# A minibinder against the N-terminal domain of a bacterial M17 leucyl aminopeptidase

The binder covers a patch of helices and adjoining loops on the N-terminal domain of a bacterial peptidase M17 leucyl aminopeptidase, where exposed aromatic rings lie among glycines, prolines and charged side chains. Every structure and outcome here comes from computation, with nothing measured in a laboratory.

Target sequence: MNVSTHELGLGGLDSLREVDALCLFVAEDDRPLPGIAGYVDWRLCGALSRVLQSGFFVGSRDDSLLLPSDGGFTVPRVFVLGLGRRGGMDAAALGEALASAGQVLARAKVDAVALEIPGQGALDDSARLSAFQERFLPAFKGKKVAVLADKEFARRLPSRKG

Starting 90-residue binder: MKERVEAFLKDFPDFADEGLVLISLLKKAPEYPKVQKLRQGTNSQARQYFGDSPEALDELYKVLEDQYDNNPSPKIESQAESLLKFIEAQ

Modelled complex:
């Protein structure tokens, strides 16, 4: 597995190299958008927030949206996957969201993806990591995965030399 | 209202970071249309929490400016300078 770790923030977003797509996970009840979804939305001048406000996409489970970056940063595509409600999320729901994202990205022929592993605040870091390893990474076997994470979570990720 | 805004920024540190970068951009290059669009993006994100409240938005900017002035951050300035270069290149 080719997994790299990047700072969860504007610096990490701008450090991404050779990444085809960002994959964001959006819950119905997270407002304002937290984490990398918030940073990306801001760099797009609130474009995702305006879509959410319109009701076209609200983060419902299994819903998805594709946005172009439109020059807001170097990664050309932004995939947005709905998580449903963060309140009451369990490991099974997280796993289904991650598996669905992997399938969507694979069918779109994404070879290098960046993401923040979802579930922060709802599930502990061990459960988030396990779901990612079991339900997302198989779709990216032999491909590049850049994880945006805080330092505490990053220590749990397998380190690979670049 | 001030206390409510301060609690919000503490609860949403990613938003607070963006806000501080925006304050720096507004001081450096307010004339760039993209900087004004980023401000509108910040306002849109804030409305998701506070609703359509001019009072809350005004207080938000006062608190952000105070935090910017009183807590100098090389990281925030580096991020603002990098983003400004990106904006200028477009």

Each mutant carries one swap in the binder and is compared with the incumbent, the best design so far.

## Around the target's Trp42 and Cys45

What does valine do in place of Leu38, which lies against the target's Trp42 and Cys45 and hydrogen-bonds to Trp42 through its backbone? The mutant is far inferior by the score. The model cannot place it reliably on the target. Shorter and less suited to a helix, valine probably fills this spot poorly.

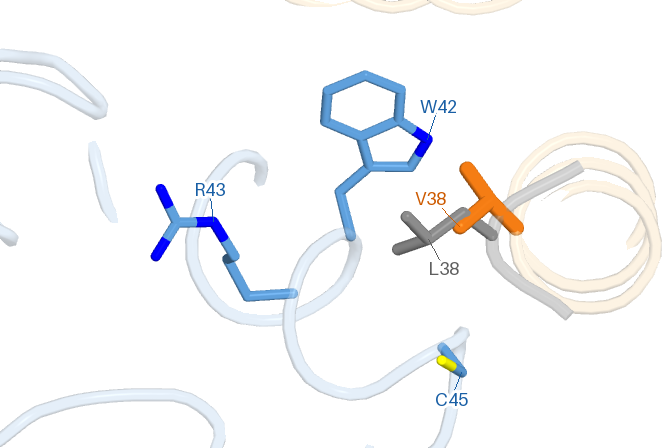
Valine in place of Leu38 near the target's Trp42, Arg43 and Cys45, with the old side chain gray, the new one orange and target residues blue. Here and below, any dashes link polar atoms that lie close in one sampled model; the text counts only contacts that most of the models share.

How does histidine fare in place of Lys34, another helix 3 residue resting on the target's Cys45? It is predicted to impair binding greatly. Histidine only grazes the target's Arg43 and Cys45, and binder Leu22 leaves the target's Trp42. A stiff ring may lack the reach of lysine's flexible chain.

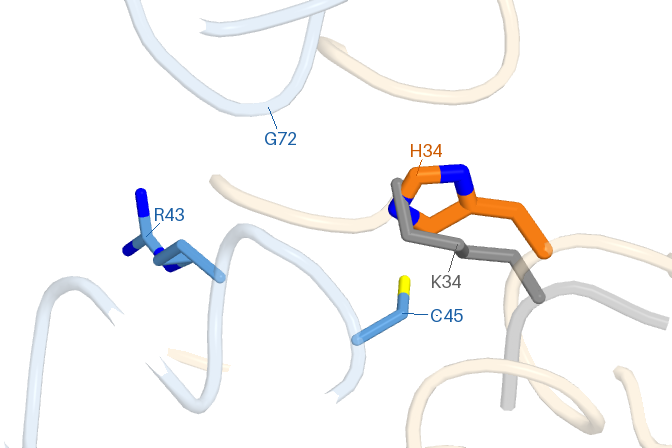
Histidine in place of Lys34, with the target's Arg43, Cys45 and Gly72.

What about isoleucine in place of Thr42, which hydrogen-bonds to the target's Trp42? This mutant is much less likely to bind, by the model, and its position on the target is uncertain. Isoleucine keeps threonine's branching but adds bulk and lacks the hydroxyl, so the hydrogen bond is a likely casualty.

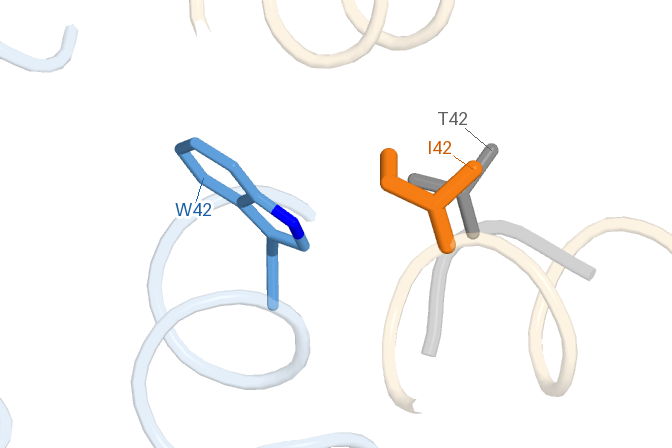
Isoleucine in place of Thr42, beside the target's Trp42.

## The binder's first helix and a loop

What happens with alanine in place of Phe8, whose ring sits on the target's Pro32? By the score, the result is far inferior. Alanine has no lasting hold on the target, and binder Asp14, Leu22 and Lys34 lose contacts too. The ring seems to help seat the wider interface.

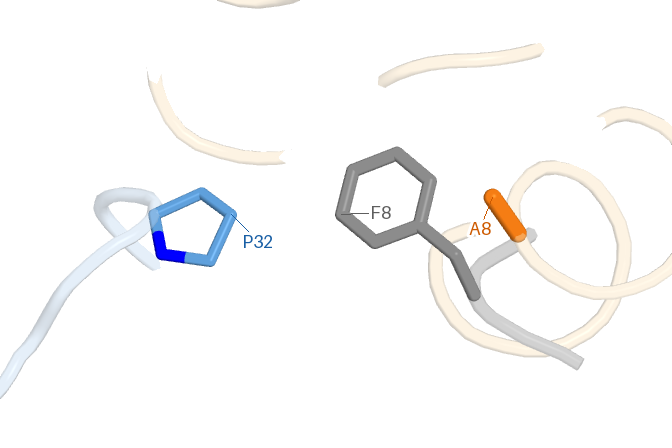
Alanine in place of Phe8, with the target's Pro32.

Does it matter if arginine stands in place of Tyr32, a loop residue with no consistent target contact? The swap is predicted to improve binding, and this mutant becomes the incumbent. Arginine also stays clear of the target, so the contacts do not explain the gain.

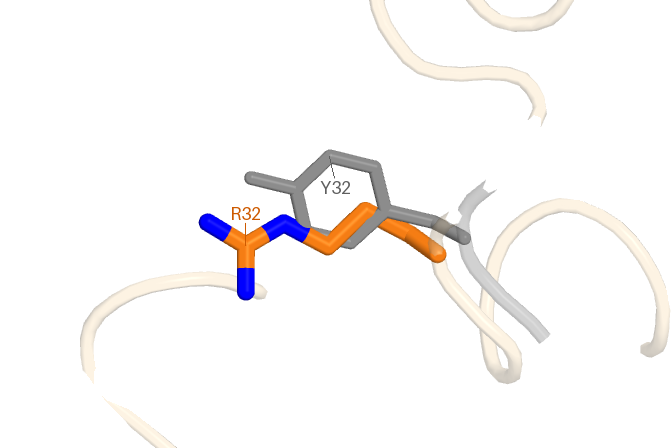
Arginine in place of Tyr32, with no target residue near enough to draw.

And tryptophan in place of Phe8, the partner of the target's Pro32? The model makes this mutant far less likely to bind. Tryptophan keeps no stable contact, and although binder Gln48 now meets that proline, binder Asp14, Glu18 and Leu22 lose interactions. Together with alanine, this suggests a site sized for phenylalanine.

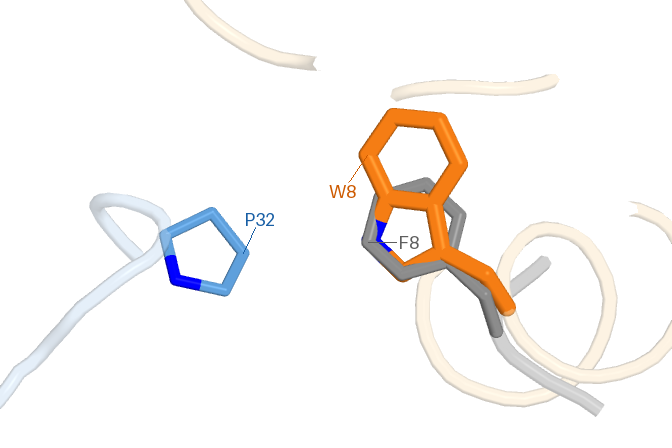
Tryptophan in place of Phe8, with the target's Pro32.

## Across the patch, from Trp42 to the rim

What comes of arginine in place of Gln45, a helix 3 residue that touches the target's Trp42 and hydrogen-bonds to its Asp41 and Gly38 backbone? Binding is predicted to be severely impaired. Arginine forms a salt bridge with the target's Asp41 and bonds to its Leu33 backbone, but the Gly38 bond disappears, and binder Glu18 and Lys34 lose contacts. The longer side chain probably disturbs the fit more than the charge pair can repay.

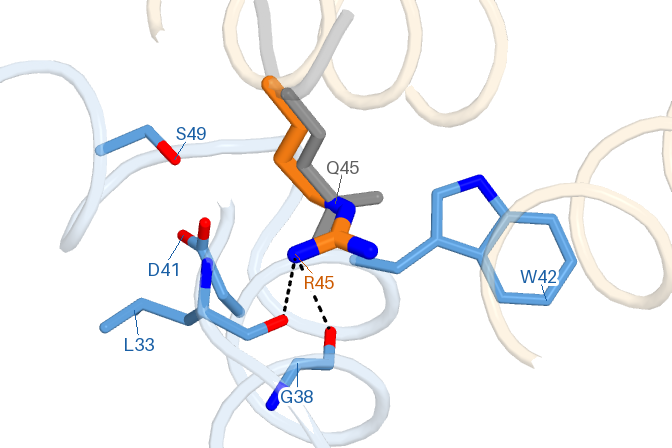
Arginine in place of Gln45, among the target's Leu33, Gly38, Asp41 and Trp42.

How does aspartate do in place of Phe86, which extends from helix 5 over the target's Gly71, Gly72 and Phe73? The mutant is inferior by the score. Aspartate gives up that loop and merely brushes the target's Arg43. Glycines leave backbone exposed, which a flat ring presumably covers better than a small, charged group.

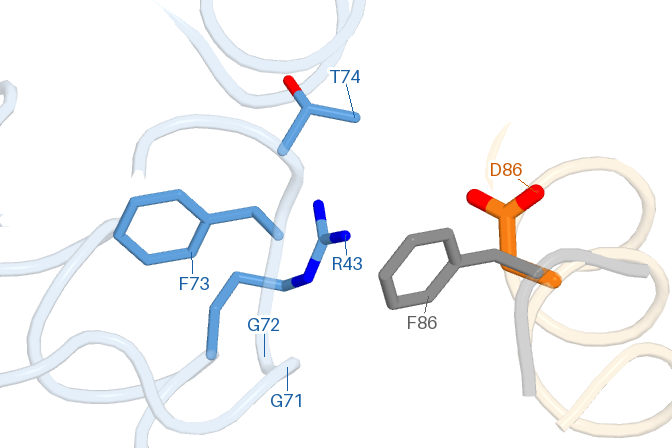
Aspartate in place of Phe86, near the target's Arg43, Gly71, Gly72 and Phe73.

What follows from histidine in place of Leu22, a helix 2 neighbor of the target's Trp42? The predicted impairment of binding is large. Histidine still meets the tryptophan and binder Gln40 gains the target's Cys45, but binder Leu38, Gln45 and Tyr49 all shed contacts. A rigid, polar ring may unsettle this nonpolar cluster.

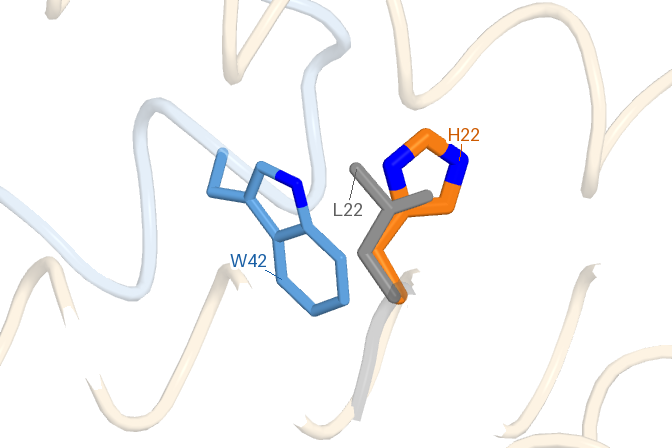
Histidine in place of Leu22, beside the target's Trp42.

Is anything different with glutamate in place of Lys37, which leans on the target's Cys45? This mutant is less likely to bind, by the model. The cysteine contact survives, so the reversed charge may be responsible, though no specific repulsion is evident.

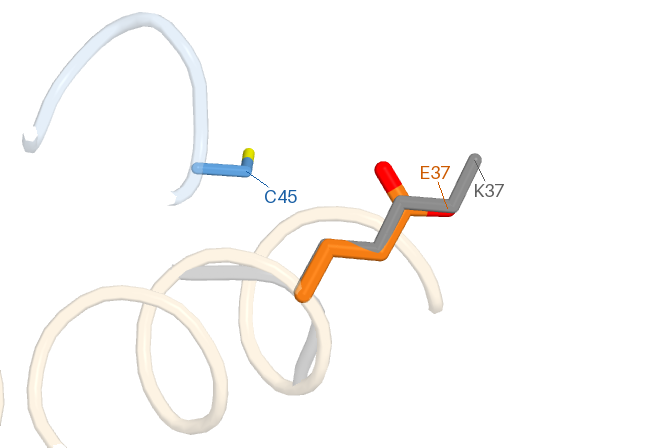
Glutamate in place of Lys37, with the target's Cys45.

What does leucine do in place of Gln48, which touches the target's Arg31 and hydrogen-bonds to its Ser49? The mutant is superior by the score and takes over as incumbent. Leucine forfeits the hydrogen bond but nestles among the target's Arg31, Pro32, Ser49, Leu52 and Gln53. Covering their carbon-rich surfaces is apparently worth more than the polar link.

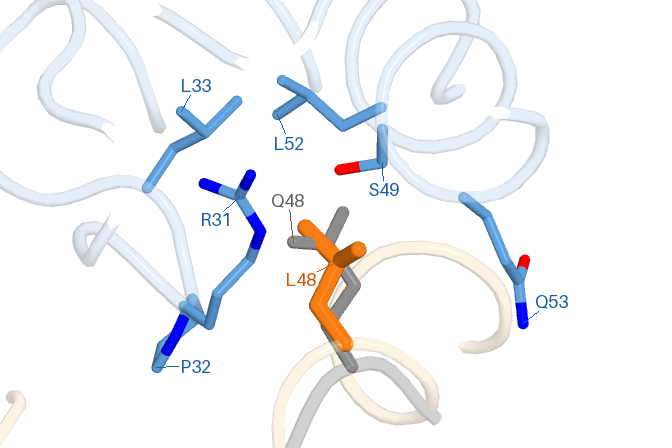
Leucine in place of Gln48, among the target's Arg31, Pro32, Ser49, Leu52 and Gln53.

How about glutamine in place of Lys37, again at the target's Cys45? Predicted binding is essentially unchanged, and the incumbent stays. Glutamine keeps the contact. Set beside glutamate, this suggests that positive charge is dispensable here while negative charge is unwelcome.

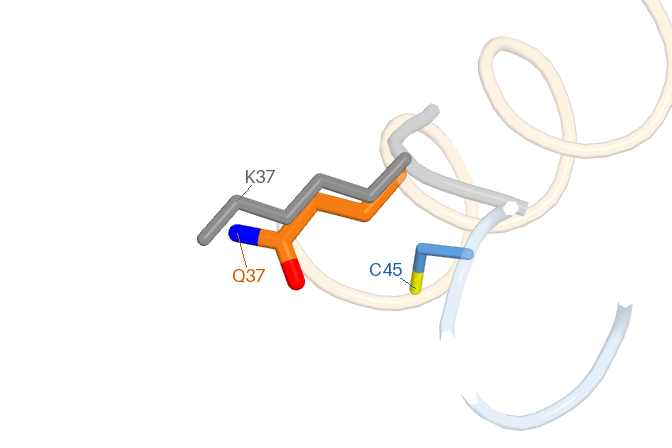
Glutamine in place of Lys37, with the target's Cys45.

What happens with methionine in place of Leu22, next to the target's Trp42? The two designs are about level by the score, so leucine remains. Methionine touches the tryptophan, and binder Leu25 joins it. Unlike histidine, methionine is flexible and nonpolar, which probably lets it fit in.

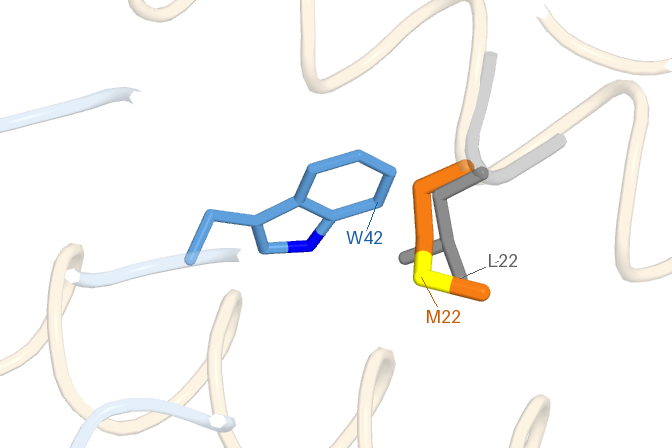
Methionine in place of Leu22, beside the target's Trp42.

What is the effect of isoleucine in place of Arg47, which only skims the target's Gln53? By the model, this mutant is much less likely to bind. No dependable arrangement of the complex emerges. So faint a contact cannot explain this; arginine may instead support the binder's own helix 3.

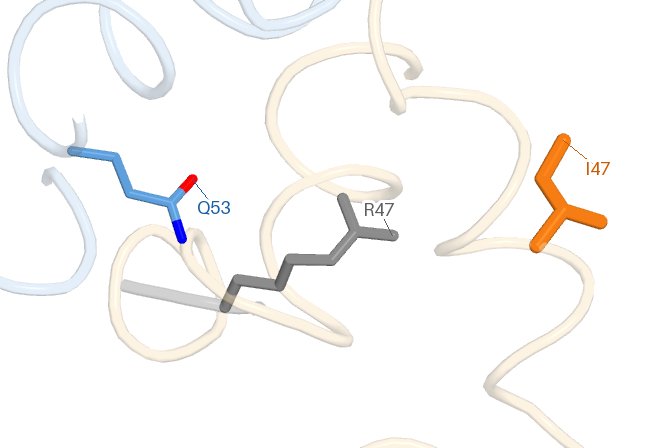
Isoleucine in place of Arg47 near the target's Gln53, with the mutant overlaid on the incumbent's pose.

## Along the target helix bearing Tyr39

How does threonine fare in place of Glu18, which in the incumbent rests against the target's Trp42? It is predicted to improve binding, making this mutant the incumbent. Threonine touches both Tyr39 and Trp42 of the target, while binder Asp17 gains a hydrogen bond to Tyr39 and binder Leu25 reaches Trp42. A compact, uncharged side chain may let helix 2 settle closer to both rings.

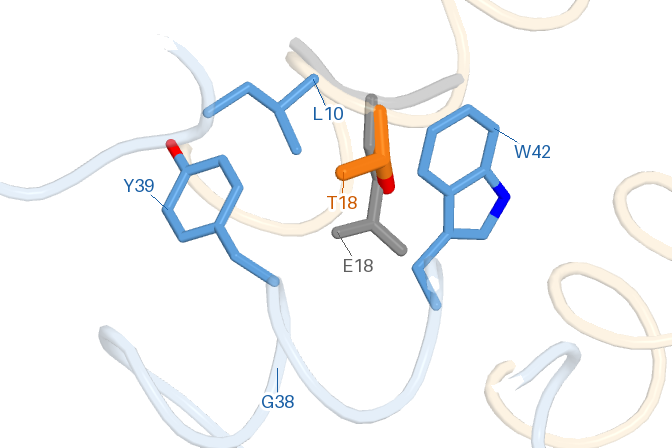
Threonine in place of Glu18, with the target's Leu10, Gly38, Tyr39 and Trp42.

What about tyrosine in place of Leu25, now in contact with the target's Trp42? The score marks this mutant as inferior. Tyrosine fails to stay on the target, and binder Gln90 loses its bond to the target's Gly71 backbone. The ring is perhaps too bulky for leucine's niche.

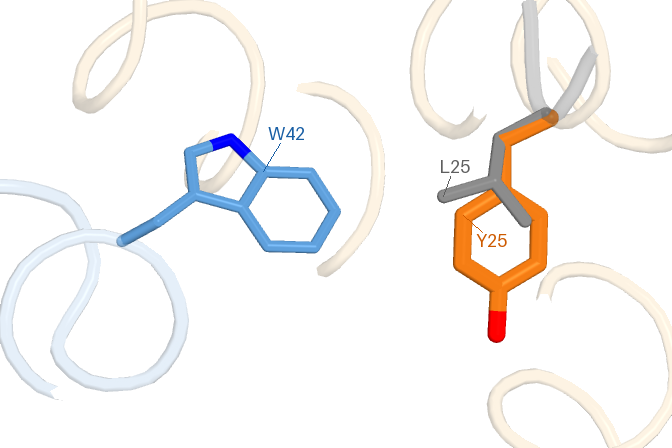
Tyrosine in place of Leu25, near the target's Trp42.

What does phenylalanine do in place of Gln45, which links to the target's Gly38, Asp41 and Trp42? Predicted binding is heavily impaired. The ring lies against the target's Pro32 and Leu33 instead and cannot supply glutamine's hydrogen bonds; binder Asp14 and Leu48 also lose contacts. With arginine, this points to a need for both glutamine's size and its amide.

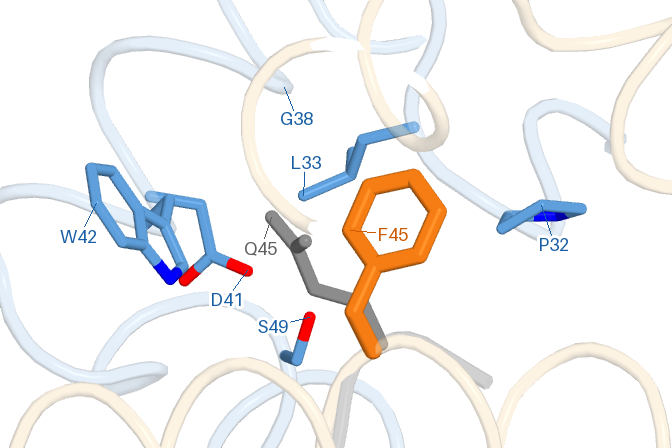
Phenylalanine in place of Gln45, among the target's Pro32, Leu33, Gly38, Asp41 and Trp42.

And asparagine in place of Asp14, which hydrogen-bonds to the target's Gly35 backbone and touches its Tyr39? The mutant is about as likely to bind, by the model, so aspartate stays. Asparagine keeps those contacts, adds a bond to the target's Leu33 backbone and meets its Pro34, but binder Leu25 slips off the target's Trp42. The gains and the loss may cancel.

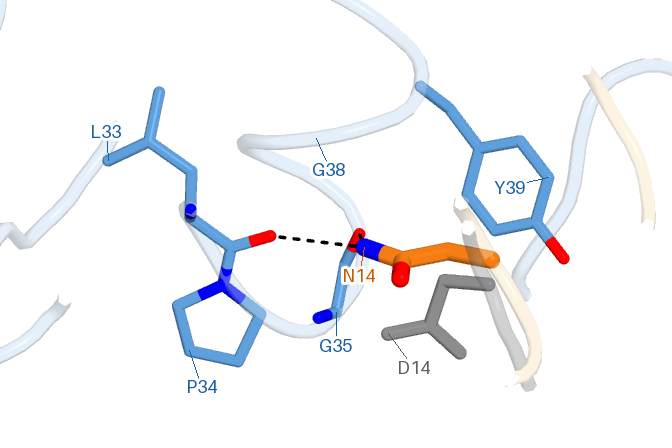
Asparagine in place of Asp14, with the target's Leu33, Pro34, Gly35 and Tyr39.

## What the target wants from a binder

The best design carries arginine in place of Tyr32, leucine in place of Gln48 and threonine in place of Glu18. It is far superior to the start by the score, and its interface is predicted with confidence.

Final binder: MKERVEAFLKDFPDFADTGLVLISLLKKAPERPKVQKLRQGTNSQARLYFGDSPEALDELYKVLEDQYDNNPSPKIESQAESLLKFIEAQ

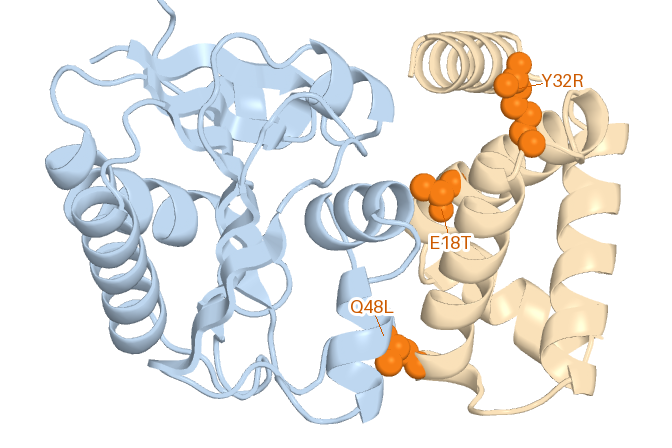
The final complex, with the target pale blue, the binder pale orange and the side chains that differ from the start as orange spheres.

The predictions favor a close fit around the target's Trp42: compact threonine at binder position 18, leucine at 25 and 38, leucine or methionine nearby at 22, and hydrogen bonds from binder Thr42 and Gln45. Beside the target's Pro32 they favor phenylalanine at binder position 8 and nonpolar leucine at 48, and over the target's Gly71 to Phe73 loop, the ring of binder Phe86.

Near the target's Cys45, the model prefers lysine at binder position 34 and accepts lysine or glutamine at 37. Aspartate or asparagine serves at binder position 14, by the target's Gly35. Arginine is favored at binder positions 32 and 47, for reasons the contacts leave open.

The predictions argue against negative charge at binder positions 37 and 86, histidine at 22 or 34, shrinking 8 or 38, and bulkier side chains at 8, 25, 42 or 45, even one that offers a salt bridge.